# Nanobody variants against a bacterial MaoC family dehydratase

The nanobody covers a patch of a bacterial MaoC family dehydratase where both ends of the target chain lie near a loop, a strand and short helical segments. The surface mixes hydrophobic and charged side chains. All structures here are modeled, so every effect on binding is a prediction rather than a measurement.

Target sequence: MKATRIKVFSDEDIRKFAEVSGDTNAIHLDDEYAAKSRFGKRIVHGMLTASVVSAILGIDFPGLGTVYLSQSLQFKAPVFIGDQITAQVELIKYREERRIATFRTTCTNQDGVLVLDGEAVVLVPEG

Starting nanobody: QVQLQESGGGLVQAGGSLRLSCAASGFWFSNYIMGWYRQAPGKEREFVAAIILGGNPSYADSVKGRFTISRDNAKNTVYLQMNSLKPEDTAVYYCAALYLYRGLPKRYWGQGTQVTVSS

Backbone model:
């Protein structure tokens, strides 16, 4: 049981996220700084990439009324501006009596590279 | 549209075994949590077992170690293997399909199959 969303991150997206979160690290915002880094160019905030997972859980699967309980995250590879990120959630466990669902949460880029891996635990609303 | 048909119920002596089947049609089987519930006379319907595609099955404490849920996705069929049956297992057993996409959970029921365990 799976759901996905595709997101291409823009410069505008990064700047909005930096403004909202306060994460103004130069690795995300400054081309000259990033060019000298191990990455060679600006990277998308790992947490901004992860936020697409939240959109799936809150809107698509399970959707409205879902309560986020926990999220583990491992950042496996950098995400660059213009990368096409496929976020996926896969239901791996459901505790009917407690309405607790556990999802494997992943993001992959256009080349099939795993950029994000983790688990989400959510409370599913009563039906 | 969603249709669930149980079979395999009957009369069995305590300690015996039964295998229930649930044939599913009218939906994308892989997008549902499939499960079994039961209802004894004068009691509320209670959870027995559930299974997700590629995921771990779950069981009520009262049936752990005795009941096994499985699914055959090619046949759109869910099974409940019931071993070491007790008189307390006597109930109507219902197949259920749970849809969790895009909002509040939606649960669909079969008509039920009677299981009677004699002492």
């Amino acid at each position: 049981m799976k759901a996905t969303r595709i997101k291409v991150f823009s410069d505008e997206d990064i700047r909005k996220f930096a403004e909202v979160s306060g994460d103004t690290n130069a690795i995300h915002l400054d081309d000259e700084y990033a060019a000298k880094s191990r990455f060679g160019k600006r990277i998308v905030h790992g947490m901004l990439t992860a936020s697409v997972v939240s959109a799936i859980l809150g809107i698509d699967f399970p959707g409205l009324g879902t309560v986020y309980l926990s999220q583990s995250l491992q950042f496996k590879a950098p995400v660059f501006i213009g990368d096409q990120i496929t976020a996926q959630v896969e239901l791996i466990k459901y505790r009917e009596e407690r309405r607790i669902a556990t999802f494997r949460t992943t993001c992959t880029n256009q080349d099939g590279v795993l950029v994000l891996d983790g688990e989400a635990v959510v409370l599913v609303p009563e039906g | 549209q969603v249709q669930l048909q149980e079979s395999g119920g009957g009369l069995v002596q305590a300690g015996g075994s039964l295998r229930l089947s649930c044939a599913a049609s009218g939906f994308w089987f892989s997008n549902y949590i499939m499960g079994w519930y039961r209802q004894a006379p004068g009691k509320e319907r209670e959870f027995v077992a559930a299974i997700i595609l590629g995921g771990n099955p779950s069981y009520a404490d009262s049936v752990k170690g005795r009941f096994t849920i499985s699914r055959d996705n090619a046949k759109n069929t869910v099974y409940l293997q019931m071993n070491s049956l007790k008189p307390e297992d006597t109930a109507v057993y219902y197949c259920a399909a749970l849809y969790l996409y895009r909002g509040l959970p939606k649960r669909y029921w079969g008509q039920g199959t009677q299981v009677t365990v004699s002492s």

Numbering runs sequentially along each chain, without an antibody scheme, and CDR1 to CDR3 are the binder's variable loops. The starting nanobody, which has no reliable placement on the target, is the current lead until a design outranks it.

## Design 1: Y32P and Y101F

In comparison to the current lead, the binder carrying Y32P and Y101F shows a loss of predicted affinity. Proline restricts the CDR1 backbone, while phenylalanine removes a hydroxyl from CDR3. Neither binder docks convincingly, and the effects of the two mutations cannot be separated.

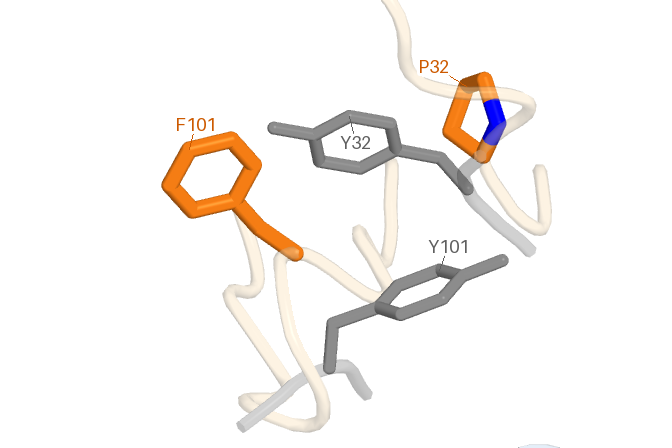
Y32P and Y101F, with the old binder laid onto the new pose, old side chains gray and new ones orange; target residues, blue in other close-ups, are too distant to be drawn. The close-ups each come from a single predicted structure, whose polar contacts are dashed; some don't hold up in repeat predictions, and the text doesn't count them.

## Design 2: L104D

Binding is evaluated for L104D, which is predicted to hurt it. A hydrophobic CDR3 side chain becomes a short, charged one that is costly to bury. With both placements uncertain, no particular contact explains the loss.

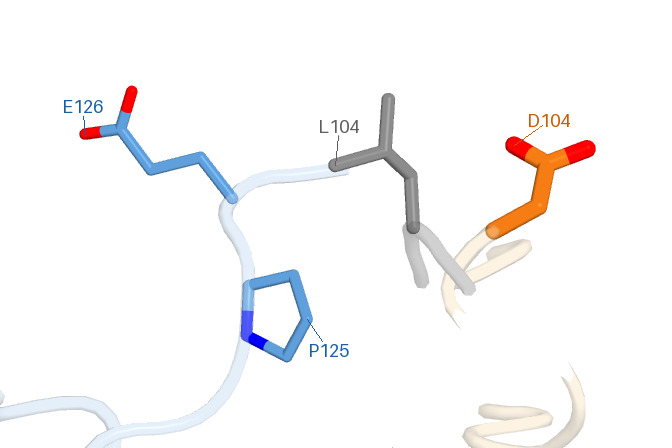
L104D beside target Pro125 and Glu126.

## Design 3: Y101E

When Y101E is applied, binding is expected to weaken. Neither pose is dependable, but this single mutation suggests that CDR3 position 101 is better served by an aromatic ring than by a flexible acid.

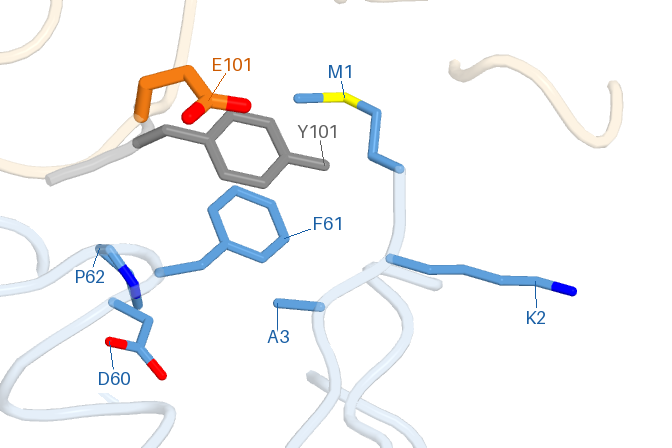
Y101E with target Met1, Lys2, Asp60 and Phe61 among its neighbors.

## Design 4: L100I

Logged L100I. Predicted affinity for the target: about the same. Moving the branch point preserves the size and hydrophobicity of this CDR3 side chain, which may be why it is tolerated. The pose stays unresolved, and the current lead keeps Leu100.

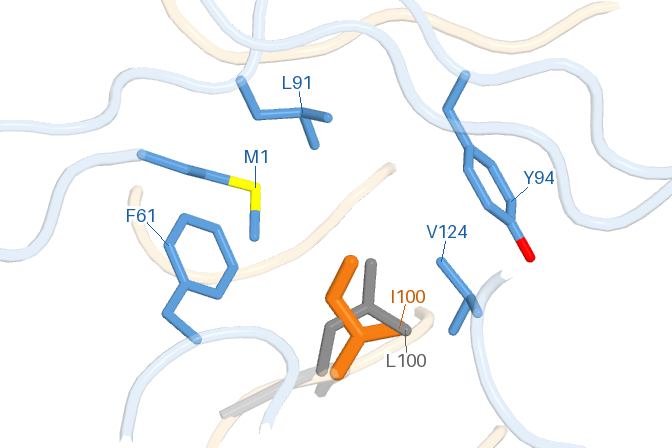
L100I amid target Met1, Phe61, Leu91, Tyr94 and Val124.

## Design 5: R107E

Bottom line on R107E: poorer predicted binding. The mutation reverses a charge near the end of CDR3, which could be unfavorable near acidic target residues, though neither model is certain enough to identify a partner. The starting nanobody remains the current lead.

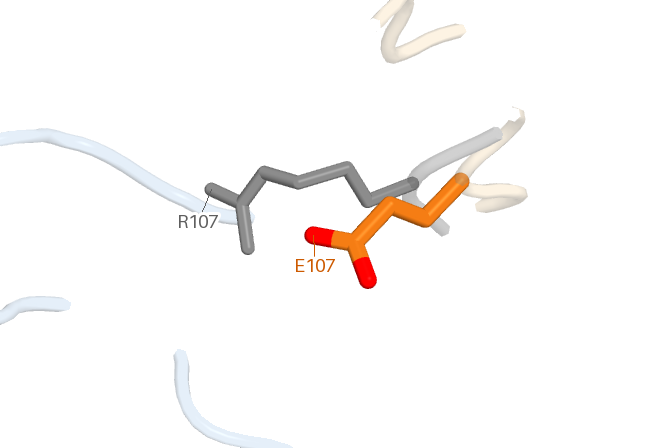
R107E, with the old binder laid onto the new pose and no target residue close enough to draw.

## Design 6: S58N and R102G

With S58N and R102G, the binder is predicted to bind more tightly. It also takes up a credible pose for the first time. In CDR2, Asn58 hydrogen-bonds to the backbone of target Tyr94 and Glu96 and rests against target Arg95. In CDR3, Gly102 forms backbone-to-backbone hydrogen bonds with target Asp60 and Pro62.

Asparagine reaches farther than serine, and glycine may let the loop bend close to the target, but neither mutation can be credited alone. Both carry forward in the current lead.

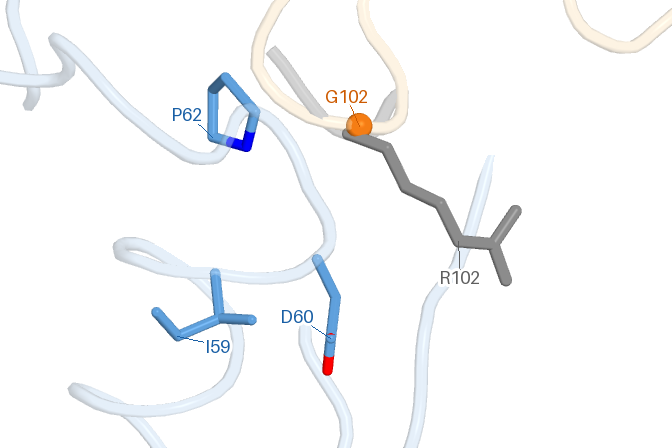
R102G next to target Ile59, Asp60 and Pro62.

## Design 7: L100T

Compared with the current lead, the binder carrying L100T shows a large loss of predicted affinity. Binder Leu100 nestles against target Phe61 and Val124, whereas the threonine variant has no reliable pose. Together with the tolerance for isoleucine, this suggests that the site needs more hydrophobic bulk than a small, polar threonine supplies.

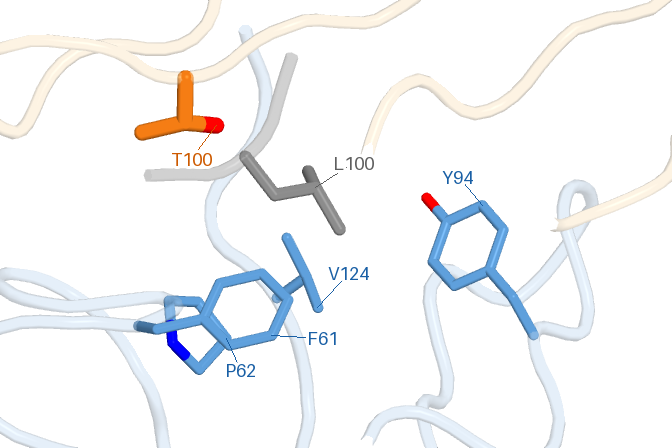
L100T laid onto the earlier design's pose, with target Phe61, Pro62, Tyr94 and Val124.

## Design 8: N31Y

Evaluation of N31Y predicts that it neither helps nor hurts binding appreciably. Asparagine and tyrosine at this CDR1 position both merely graze target Met1, so the larger ring seems to find little extra surface. The current lead keeps Asn31.

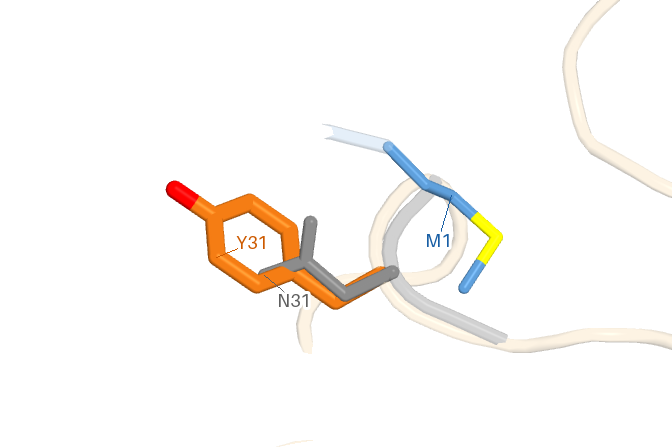
N31Y near target Met1.

## Design 9: I52Y

When I52Y is applied, modeled binding weakens sharply. In CDR2, Ile52 sits against target Leu91 and Ile92, and with tyrosine the binder can no longer be placed with confidence. A long ring with a polar tip is probably a poor fit for this aliphatic contact.

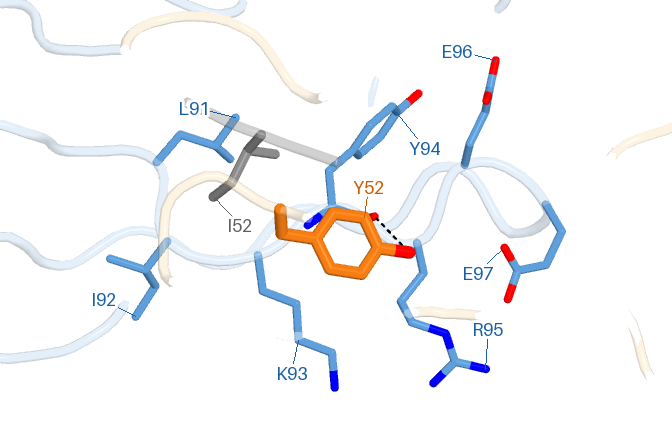
I52Y alongside the target stretch from Leu91 to Glu97.

## Design 10: P105L

Logged P105L. Computed affinity for the target: worsened. In CDR3, Pro105 lies against Pro125 and Gly127 of the target's tail, while leucine only brushes that tail and target Tyr94. Binder Tyr101 gains contact with target Met1, but binder Asn58 loses its hydrogen bond to the target's Glu96 backbone. Proline's rigid ring may hold the loop in a shape that fits the tail.

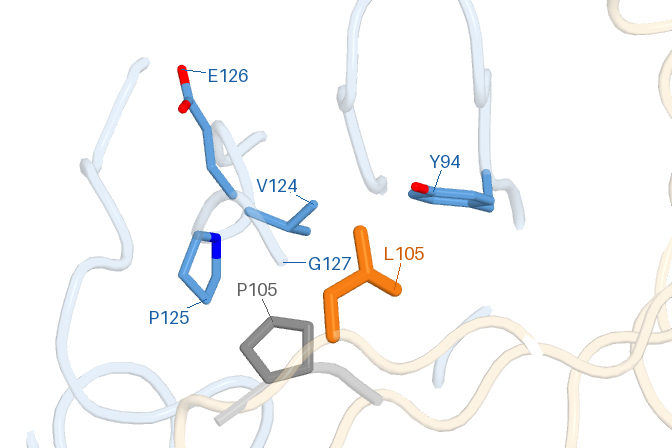
P105L with target Tyr94 and the stretch from Val124 to Gly127.

## Design 11: L53D

Bottom line on L53D: improved predicted binding. Both residues at this CDR2 position make only glancing contact with target Met1, although elsewhere binder Leu100 picks up packing against target Tyr94. Aspartate may suit the edge of the interface better than leucine, but the local contacts do not explain the gain. L53D joins the current lead.

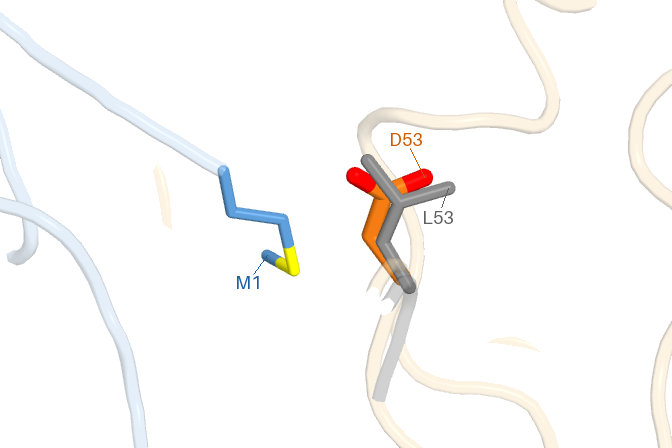
L53D beside target Met1.

## Design 12: W28T

With W28T, the modeled binder appears to hold the target more tightly. Neither residue at this CDR1 position makes a lasting target contact. Elsewhere, binder Asp53 gains a hydrogen bond to the backbone of target Met1, and binder Tyr101 now packs against the same methionine. Removing the bulky tryptophan may help indirectly by letting the loops settle differently. This design becomes the current lead.

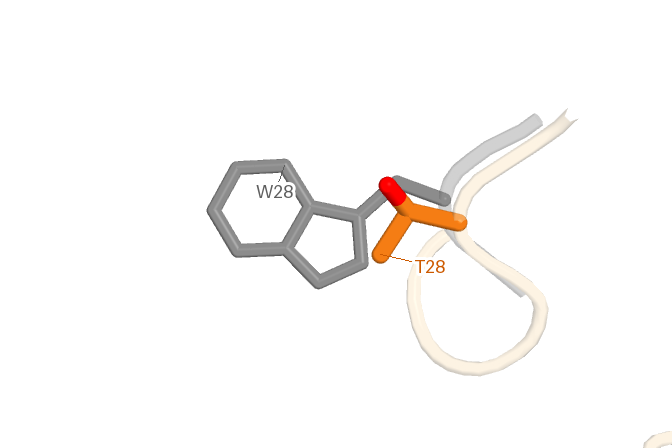
W28T, with no target residue near enough to draw.

## Design 13: Y32R and Y101R

Relative to the current lead, the binder carrying Y32R and Y101R loses predicted affinity. Binder position 32 only skims target Met1 in either form. Binder Arg101 retains the tyrosine's hydrogen bond to the target's Lys2 backbone and its contact with target Phe61, but no longer packs against Met1. That lost packing is a plausible cause, though Y32R may contribute.

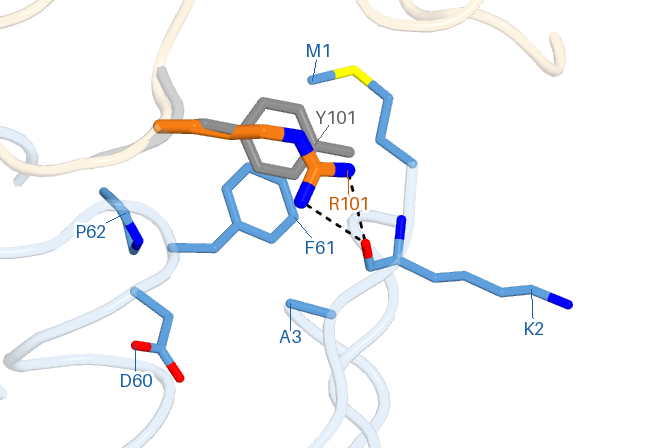
Y101R with nearby target residues including Met1, Lys2 and Phe61.

## Design 14: L98H

Binding is evaluated for L98H, which hurts it in the prediction. Histidine keeps this CDR3 position's contact with target Tyr94 and adds a hydrogen bond to target Glu96, so the contacts alone do not account for the decline. Partly burying a polar ring may cost more than the new bond returns.

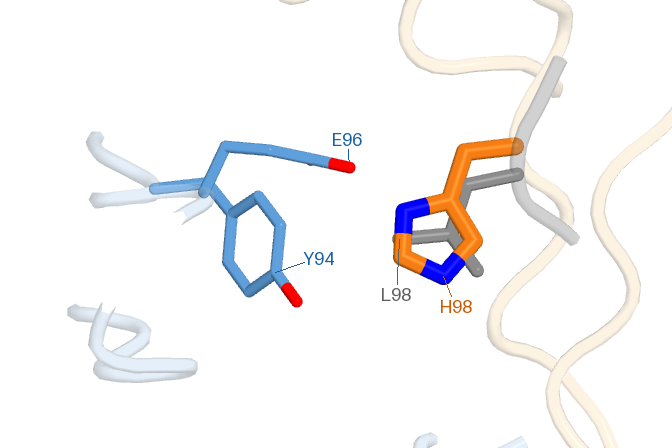
L98H with target Tyr94 and Glu96.

## Design 15: Y32I and Y101L

When Y32I and Y101L are applied, binding is expected to weaken. Binder position 32 remains at the fringe of target Met1. Binder Leu101 preserves packing against target Met1 and Phe61 but loses the hydrogen bond to the Lys2 backbone.

The neighboring contacts also shift. Binder Gly102 and Gly103 lose their backbone bonds to target Pro62, while Gly103 gains bonds to the backbone of target Asp60 and Leu64. Binder Leu104 meets target Leu64, and binder Ile33 loses its packing against target Met1. The exchange seems unfavorable overall, but neither mutation is isolated as the cause.

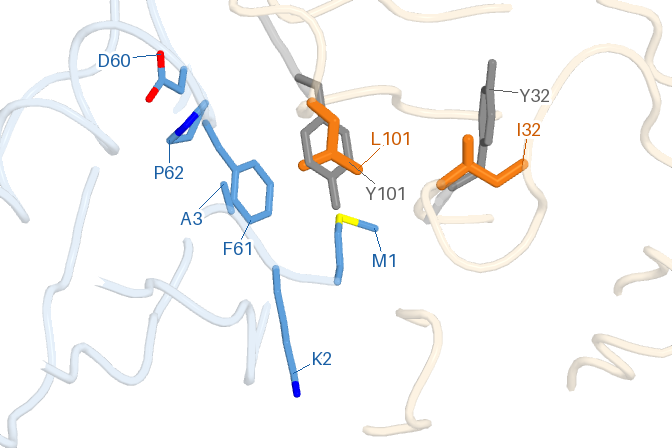
Y32I and Y101L with target residues including Met1, Lys2, Asp60, Phe61 and Pro62.

## Design 16: I33K

Logged I33K. Predicted affinity for the target: much worse. In CDR1, Ile33 fits against target Met1, Leu91 and Tyr94, whereas the lysine variant has no trustworthy pose. This hydrophobic cluster probably accommodates a charge poorly.

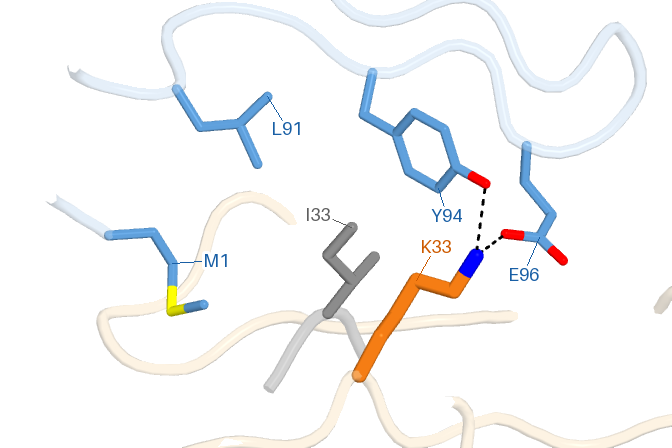
I33K among target Met1, Leu91, Tyr94 and Glu96.

## The resulting binder

Design 12 is the best overall, carrying W28T, L53D, S58N and R102G. Its predicted binding is far better than that of the starting nanobody, and its interface is modeled with moderate confidence.

Final nanobody: QVQLQESGGGLVQAGGSLRLSCAASGFTFSNYIMGWYRQAPGKEREFVAAIIDGGNPNYADSVKGRFTISRDNAKNTVYLQMNSLKPEDTAVYYCAALYLYGGLPKRYWGQGTQVTVSS

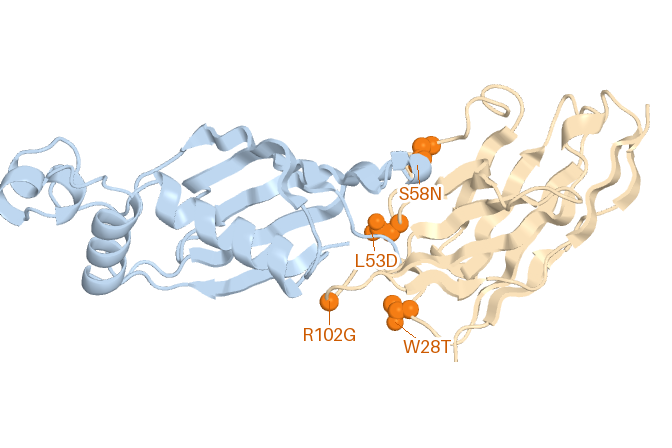
The whole final complex, with the target pale blue, the binder pale orange and side chains that differ from the start as orange spheres.

## What this target wants

The predictions favor a core of aliphatic binder side chains: Ile33 against target Met1, Leu91 and Tyr94; Ile52 against target Leu91 and Ile92; Leu98 against target Tyr94; and Leu100 against target Phe61 and Val124. They also favor proline at binder position 105, against the target's tail, and tyrosine at 101, which combines packing with a hydrogen bond. Every design replacing that tyrosine fares worse, although only Y101E changes it alone.

Around this core, the favored binder hydrogen-bonds to the target backbone through short polar residues (Asp53, Asn56 and Asn58) and glycines (Gly102 and Gly103). Target Glu96 is met by binder framework residues Tyr37 and Phe47, both untested, and by a salt bridge from binder Arg107, consistent with the penalty for R107E. Away from the interface, threonine is preferred to tryptophan at binder position 28.

The predictions argue against polar or charged residues in the core, a bulky ring at binder position 52, and acids at binder positions 101, 104 and 107. They favor keeping the hydrophobic fit intact and placing hydrogen bonds around it.